How does a small helical protein hold on to a surface that mixes flat aromatic rings, small nonpolar side chains and charged groups? It must cover the greasy parts while leaving polar atoms either a partner or access to water. The target here is a bacterial DUF2288 family protein, and the binder is a 67-residue minibinder. Every structure and outcome below is a model's prediction, and none comes from an experiment.

Target sequence: MLSGDHAKDWRWRRKPKVFDQEFLHDNENRSSDLASEIDVILWPELARHFAFGRLYVVNRPWTLIEAAHVIKGDDASRLRAAMESGEFRMPTADEAVVWHARRQSFDVLVLDPFVIVSPRD

Starting binder: DKKEKESLKELKEIYDETIEKYGKNKKNKKIIKKAEKLEKKLEKKGDYEALFYFFYSFMQELKRLNQ

The predicted pose of the binder on its target:
Amino acid sequence: MLSGDHAKDWRWRRKPKVFDQEFLHDNENRSSDLASEIDVILWPELARHFAFGRLYVVNRPWTLIEAAHVIKGDDASRLRAAMESGEFRMPTADEAVVWHARRQSFDVLVLDPFVIVSPRD
Amino acid sequence: DKKEKESLKELKEIYDETIEKYGKNKKNKKIIKKAEKLEKKLEKKGDYEALFYFFYSFMQELKRLNQ
Repeated sequence: MLSGDHAKDWRWRRKPKVFDQEFLHDNENRSSDLASEIDVILWPELARHFAFGRLYVVNRPWTLIEAAHVIKGDDASRLRAAMESGEFRMPTADEAVVWHARRQSFDVLVLDPFVIVSPRD
Repeated sequence: DKKEKESLKELKEIYDETIEKYGKNKKNKKIIKKAEKLEKKLEKKGDYEALFYFFYSFMQELKRLNQ
């Protein structure tokens, strides 16, 4: 819901406490439904999110569901490690060009303000 | 060819928004002016593959320099 403000800065800060235990229990139930929230999208529809820095690619061995749990759980240590390993990273321009040309399909999950994707084979 | 031009037009709109966003900062003025000249050259040549690459590459570069 928040804008595309400097996402890099807020990702490494402690989140408000509104995501307490009550919210976590609901998220666990909704987490069992996260797979049903995954959709399919083609790269050209992702280009705006790429341009404004809110698009992230989830690479093996991470899955979209695992990434969603880490993000929702505010596990900054795991998220940072995944970014350093490349399991969770922004796309490159070279990737964007290739994916645009082939209209690459992705599994997509919206985690406002983020859009996270995993390339489909 | 018509679909490729339509796809370029859609990407161009996003590119123009990105240029407007970062063009508010004077430090980007020179590099954006250079980018405009390169874009015009590529458009005149009709090199659509180079235009796709240019648009994505420059948007990424602007984001990197300003984030």

Each design mutates the incumbent, the best binder so far.

Problem: Binder Lys21, in helix 1, rests against target Phe52. Does the p.Lys21Glu variant retain less predicted affinity than the starting binder?

Solution: No, it is predicted to hold far more, and becomes the incumbent. Glu21 still meets target Phe52. Binder Glu10 gains contact with target Pro44, a salt bridge to Arg103 and a hydrogen bond to His100, while binder Ser7 loses its bond to that histidine. The charge reversal may act indirectly, by reseating helix 1.

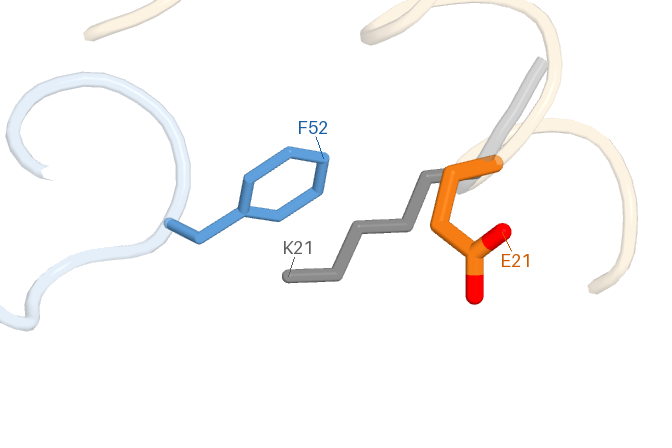
p.Lys21Glu beside target Phe52, with the old side chain gray, the new one orange and target residues blue. Each close-up shows one of several predicted models, with close polar atoms joined by dashes; the text counts only contacts that most of the models share.

Problem: The binder's own Phe52, in helix 3, lies against target His100. Is p.Phe52Tyr positive, negative or null for predicted affinity?

Solution: Strongly negative, most likely. Tyr52 keeps the contact, but binder Glu10 loses its hydrogen bond to target His100. The added hydroxyl may disturb the fit around that histidine.

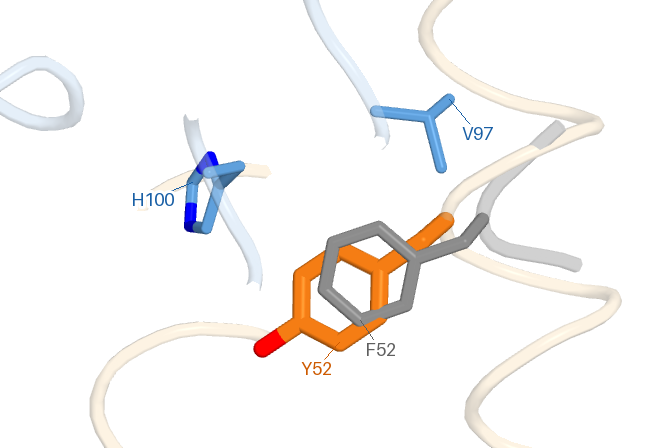
p.Phe52Tyr with target Val97 and His100.

Problem: Gln67, in the binder's terminal loop, only grazes target Met90. After p.Gln67Met, is binding predicted to be more or less avid?

Solution: More avid, the model suggests, and the mutation is kept. Met67 settles against target Met90, probably because a flexible nonpolar chain suits another methionine better than an amide does.

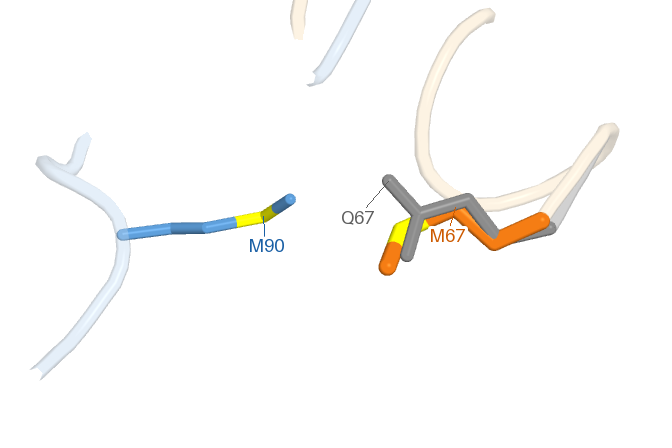
p.Gln67Met with target Met90.

Problem: Binder Tyr56, in helix 3, hydrogen-bonds to target Trp43 and His100 and nestles among them and Ala47, Phe50, Ala93, Ala96 and Val97. Is p.Tyr56Asp an upgrade?

Solution: No, a large predicted downgrade, and the binder can no longer be placed reliably. Aspartate presumably leaves the pocket unfilled while bringing a charge into mostly nonpolar surroundings.

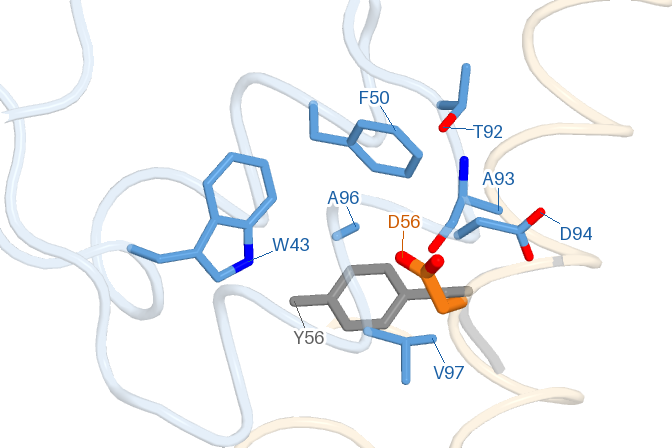
p.Tyr56Asp, laid onto the earlier pose, with target Trp43, Phe50, Ala93, Ala96 and Val97.

Problem: Binder Lys24, in helix 1, makes no lasting contact with the target. Would the p.Lys24Trp variant outcompete the incumbent?

Solution: No, it is predicted to lose badly. Trp24 finds no steady partner either, and binder Glu10 loses its bond to target His100, while binder Thr18 and Tyr22 lose contacts with target Ala51. The bulky ring may unsettle the helix, though the contacts do not show how.

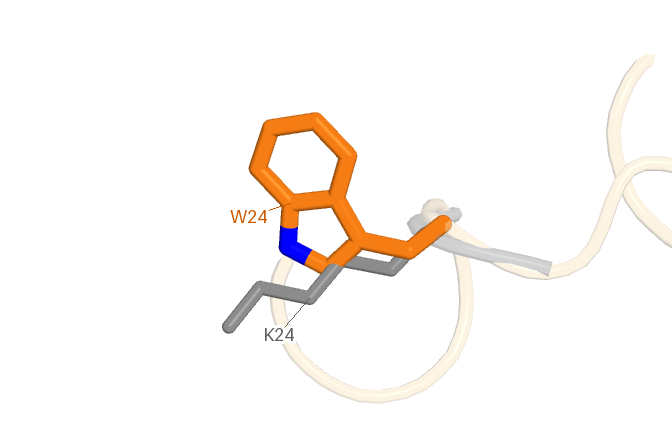
p.Lys24Trp, with no target residue near enough to draw.

Problem: Binder Glu17, in helix 1, forms a salt bridge with target Arg48. Is p.Glu17Gln an upgrade over the incumbent for predicted binding?

Solution: No, it is a downgrade in the model. Gln17 has no stable target contact. Since glutamine is nearly the same size as glutamate, the missing charge is the likely cause.

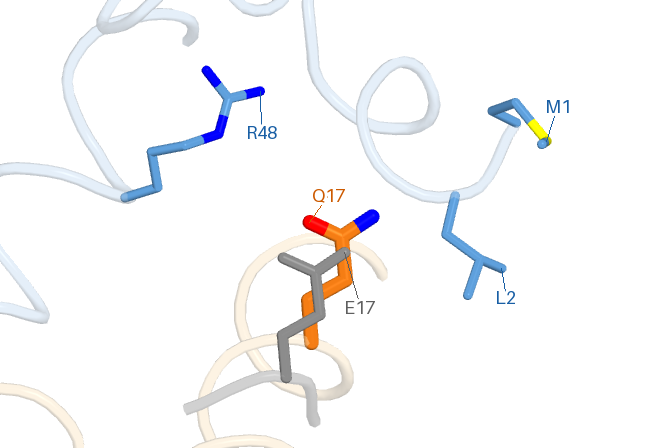
p.Glu17Gln with target Met1, Leu2 and Arg48.

Problem: Binder Tyr53, in helix 3, leans on target Val97. Does the p.Tyr53Leu variant retain less predicted affinity than the incumbent?

Solution: No, it is expected to retain about the same, so the incumbent stays. Leu53 still touches target Val97, and binder Gln60 adds contact with target Phe50. This position seems not to need a ring.

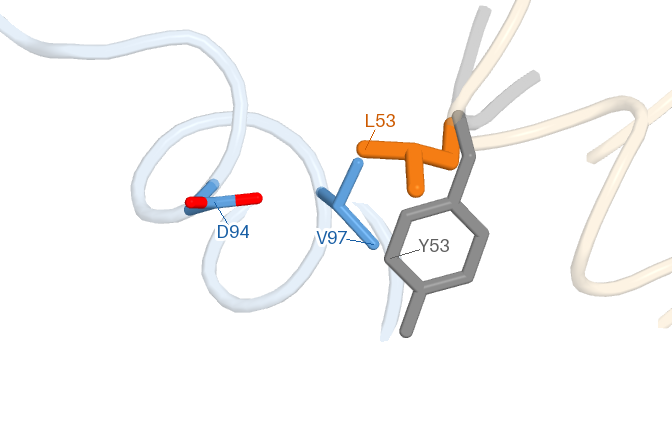
p.Tyr53Leu with target Asp94 and Val97.

Problem: In the incumbent carrying Met67, binder Phe52 touches target Val97 and His100. In this background, is p.Phe52Tyr positive, negative or null for predicted affinity?

Solution: Most likely strongly negative again, this time without a dependable model of the complex. Burying a hydroxyl with no hydrogen-bond partner is costly, which could explain both results.

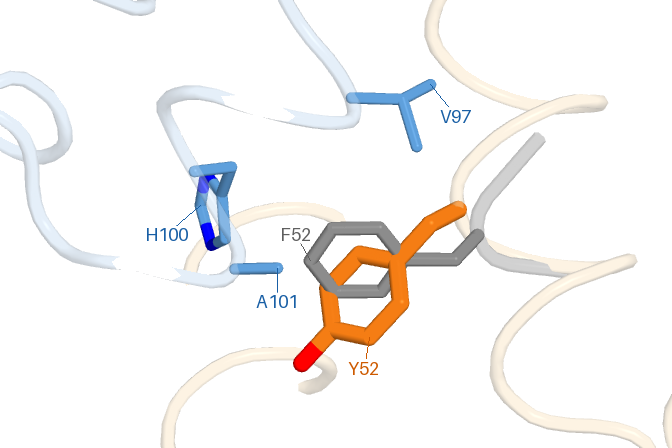
p.Phe52Tyr with target Val97, His100 and Ala101.

Problem: Binder Leu11, in helix 1, presses against target His100. After p.Leu11Asn, is modelled binding more or less avid?

Solution: Far less avid, by prediction, and the binder's placement becomes uncertain. Asparagine is polar and a poorer helix former, so it probably cannot reproduce leucine's close fit.

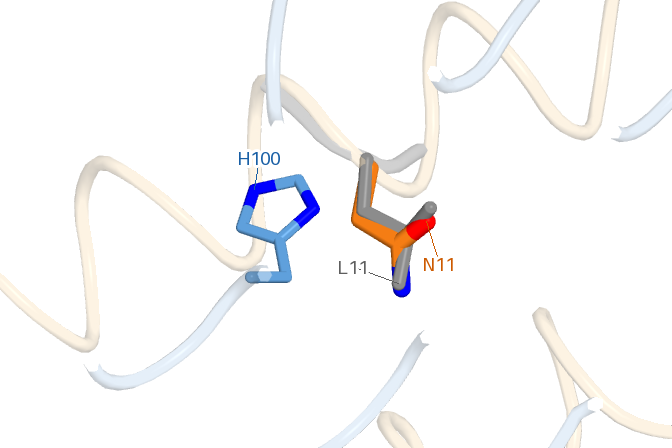
p.Leu11Asn, laid onto the earlier pose, with target His100.

Problem: Binder Tyr22, in helix 1, hydrogen-bonds to the backbone of target Ala51 and lies against target Phe52. Is p.Tyr22Phe an upgrade?

Solution: No, a predicted downgrade. Phe22 keeps the ring contact but lacks the hydrogen bond. Only the hydroxyl is removed, which suggests that this bond contributes.

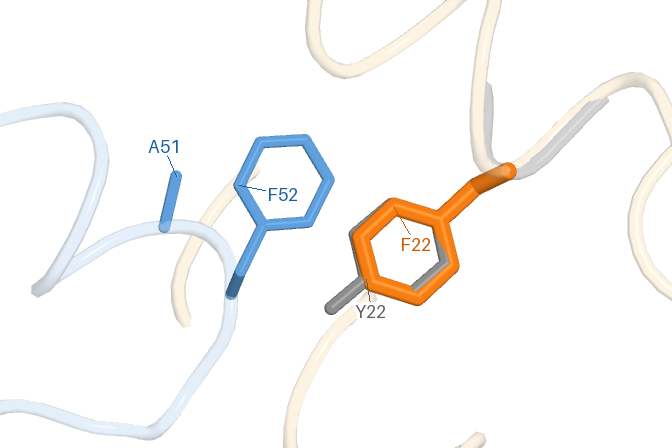
p.Tyr22Phe with target Ala51 and Phe52.

Problem: Binder Phe52 sits against target Val97 and His100. Would the p.Phe52Trp variant outcompete the incumbent?

Solution: No, it is expected to lose by a wide margin. Trp52 touches target His100 and Ala101 but leaves Val97, and binder Glu10 loses its bond to the histidine. Like tyrosine, tryptophan may be too large or too polar for this space.

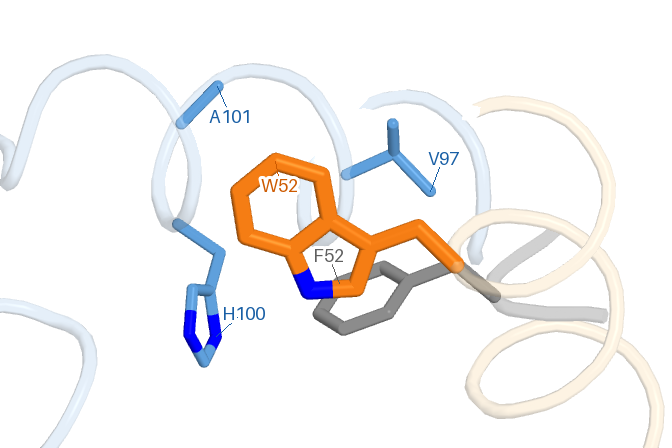
p.Phe52Trp with target Val97, His100 and Ala101.

Problem: In helix 1, binder Glu10 engages target Pro44, His100 and Arg103, while binder Tyr22 engages target Ala51 and Phe52. Is p.Glu10Tyr with p.Tyr22Arg an upgrade over the incumbent?

Solution: No, it is a steep predicted downgrade, with no trustworthy bound arrangement. Both mutations replace side chains that make specific polar contacts, so either or both could be responsible.

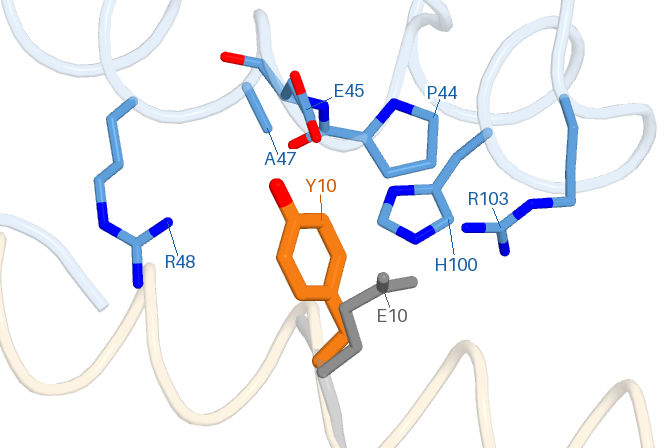
p.Glu10Tyr, laid onto the earlier pose, with target Pro44, Arg48, His100 and Arg103.

Problem: Binder Glu17 pairs with target Arg48. Does the p.Glu17Leu variant retain less predicted affinity than the incumbent?

Solution: Yes, it is computed to retain less. Leu17 merely brushes target Phe52. As with glutamine, a neutral side chain apparently cannot make up for the salt bridge.

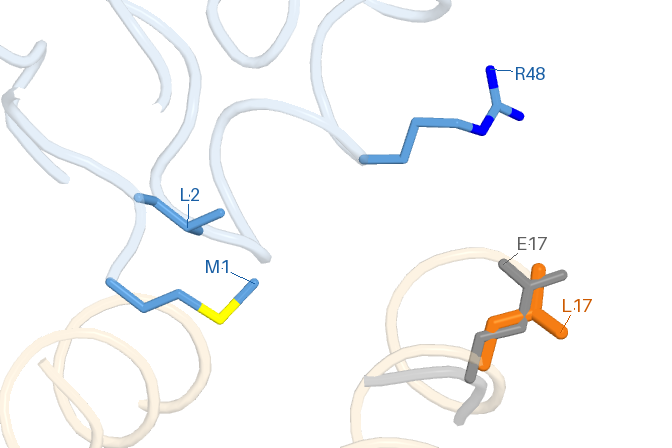
p.Glu17Leu with target Met1, Leu2 and Arg48.

Problem: Binder Tyr56 bonds to target Trp43 and His100 in its pocket. One turn along, binder Gln60 touches target Thr92 and Ala93, hydrogen-bonding to the latter's backbone. Is p.Tyr56Phe with p.Gln60Phe positive, negative or null for predicted affinity?

Solution: Strongly negative, most likely. Phe56 keeps most of the pocket contacts and Phe60 meets target Phe50 and Ala93, but both positions lose their hydrogen bonds, as does binder Glu10 with target His100. Nonpolar contact seems a poor substitute, although the two mutations cannot be judged separately.

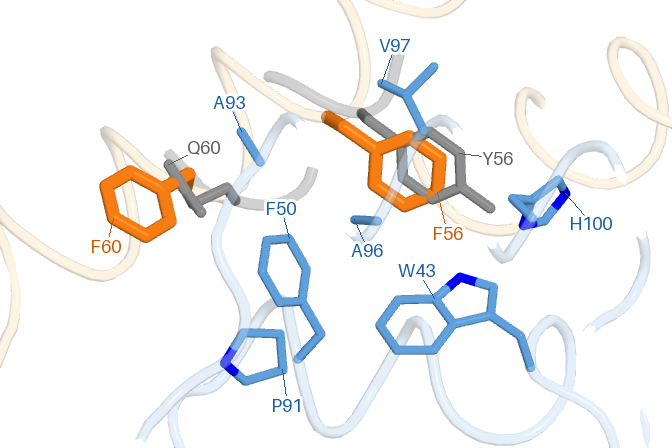
p.Tyr56Phe and p.Gln60Phe with target Trp43, Phe50, Ala93 and His100.

Problem: Binder Ser7, in helix 1, just skims target His100 and Arg103, and binder Tyr53 rests on target Val97. After p.Ser7Met with p.Tyr53Lys, is predicted binding more or less avid?

Solution: More avid, the model suggests, and both mutations join the incumbent. Met7 reaches target Ala101, while Lys53 keeps contact with target Val97. Methionine may add nonpolar contact and lysine's long stem may stand in for the ring, but neither is tested alone.

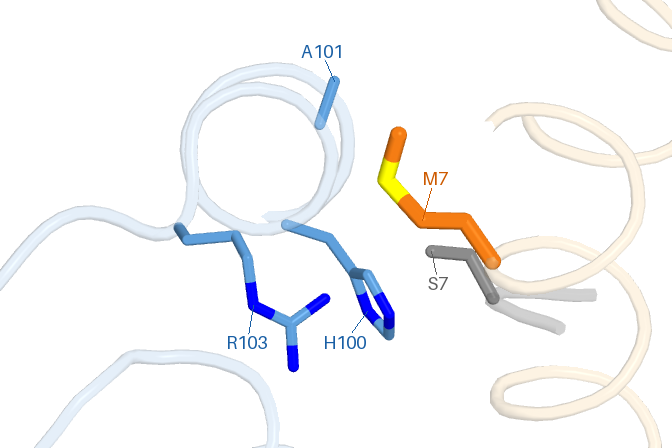
p.Ser7Met with target His100, Ala101 and Arg103.

Problem: Binder Leu11 lies against target His100. Is p.Leu11Phe an upgrade?

Solution: No, a large predicted downgrade. The binder shifts, and Phe11 meets target Phe50 instead. New contacts appear, including a salt bridge from binder Lys53 to target Asp94, but helix 1 gives up contacts with target Pro44, Ala51 and Phe52. Taken with the asparagine result, this suggests that the position needs leucine's size as well as its greasiness.

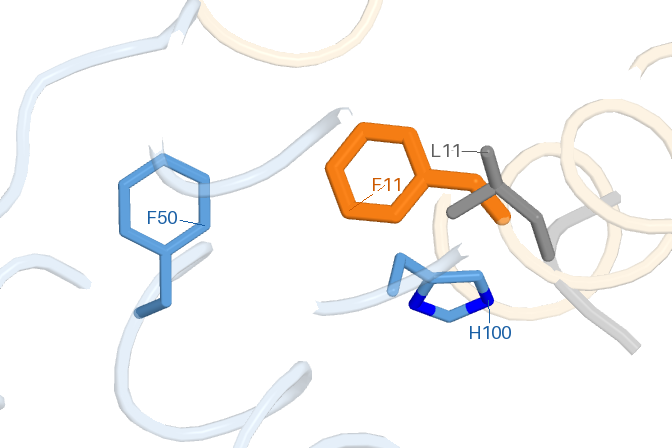
p.Leu11Phe with target Phe50 and His100.

Problem: Binder Tyr22 bonds to the backbone of target Ala51 and touches target Phe52. Would the p.Tyr22Glu variant outcompete the incumbent?

Solution: No, it is predicted to lose heavily. Glu22 hardly reaches target Phe52, binder Thr18 leaves that ring, and binder Met67 leaves target Met90, although binder Gln60 gains contacts with target Phe50 and Pro91. Losing both ring and hydroxyl probably costs more than losing the hydroxyl alone.

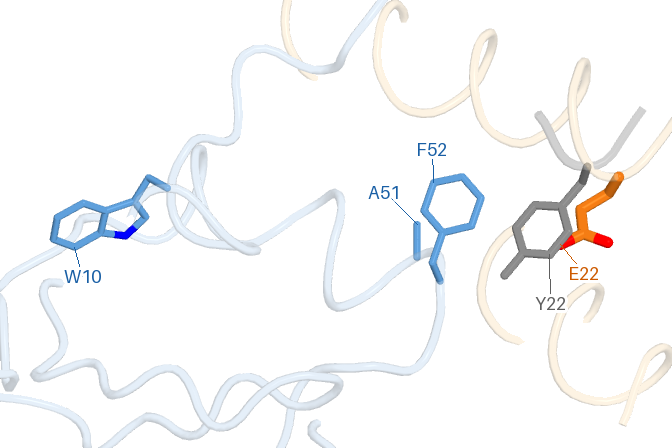
p.Tyr22Glu with target Trp10, Ala51 and Phe52.

Problem: Binder Glu10 contacts target Pro44, His100 and Arg103, and binder Glu17 pairs with target Arg48. Is p.Glu10Tyr with p.Glu17His an upgrade over the incumbent?

Solution: No, it is a severe predicted downgrade, and the model finds no convincing placement. Removing the acidic partners of both target arginines is a plausible cause, with each mutation's share unknown.

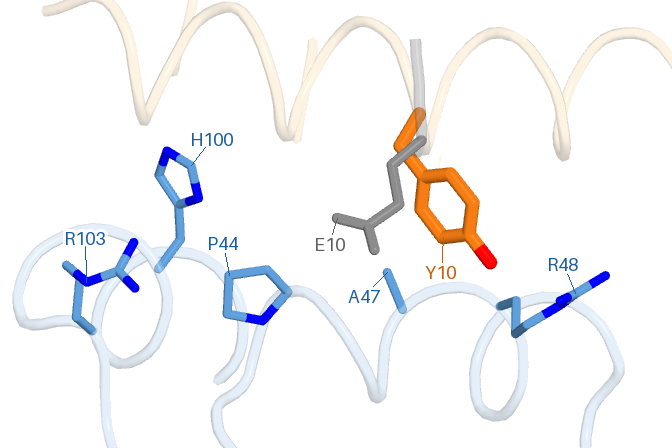
p.Glu10Tyr, laid onto the earlier pose, with target Pro44, Ala47, Arg48, His100 and Arg103.

Problem: Binder Tyr22 offers its hydroxyl to the backbone of target Ala51 and its ring to target Phe52. Does the p.Tyr22Trp variant retain less predicted affinity than the incumbent?

Solution: Yes, it is modelled to retain less. Trp22 only grazes both residues. Binder Gln60 and Lys63 gain contacts, but binder Glu10 leaves target Pro44 and binder Thr18 leaves target Phe52. The larger ring apparently cannot copy tyrosine's geometry.

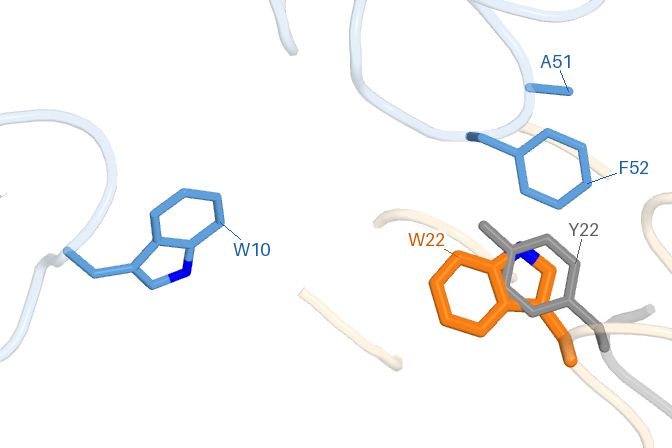
p.Tyr22Trp with target Trp10, Ala51 and Phe52.

The best design overall carries p.Ser7Met, p.Lys21Glu, p.Tyr53Lys and p.Gln67Met. It is predicted to bind far better than the start, with a confidently modelled interface.

Final binder: DKKEKEMLKELKEIYDETIEEYGKNKKNKKIIKKAEKLEKKLEKKGDYEALFKFFYSFMQELKRLNM

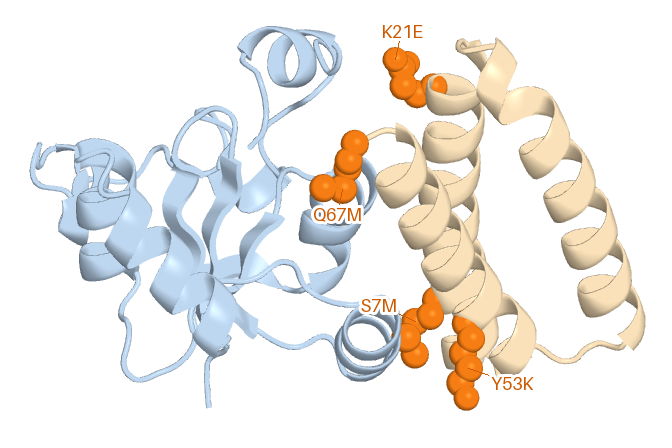
The final complex, with the target pale blue, the binder pale orange and side chains that differ from the start as orange spheres.

The predictions favor a binder that combines closely fitted nonpolar side chains with specific polar partners. On helix 3, Tyr56 fills the pocket and hydrogen-bonds to target Trp43 and His100. Binder Leu11 and Phe52 also rest on that histidine, and fare better than every larger or more polar replacement tried. On helix 1, the predictions favor glutamates at 10 and 17, facing target Arg103 and Arg48, and tyrosine at 22, whose ring and hydroxyl both seem to count.

Around this core they favor glutamate at binder position 21, methionine at 67, and Met7 together with Lys53, with position 53 tolerating quite different side chains. They argue against putting aspartate in the tyrosine pocket, removing the salt bridges, trading hydrogen bonds for extra rings, or adding tryptophan at binder position 24, even though it has no steady contact with the target.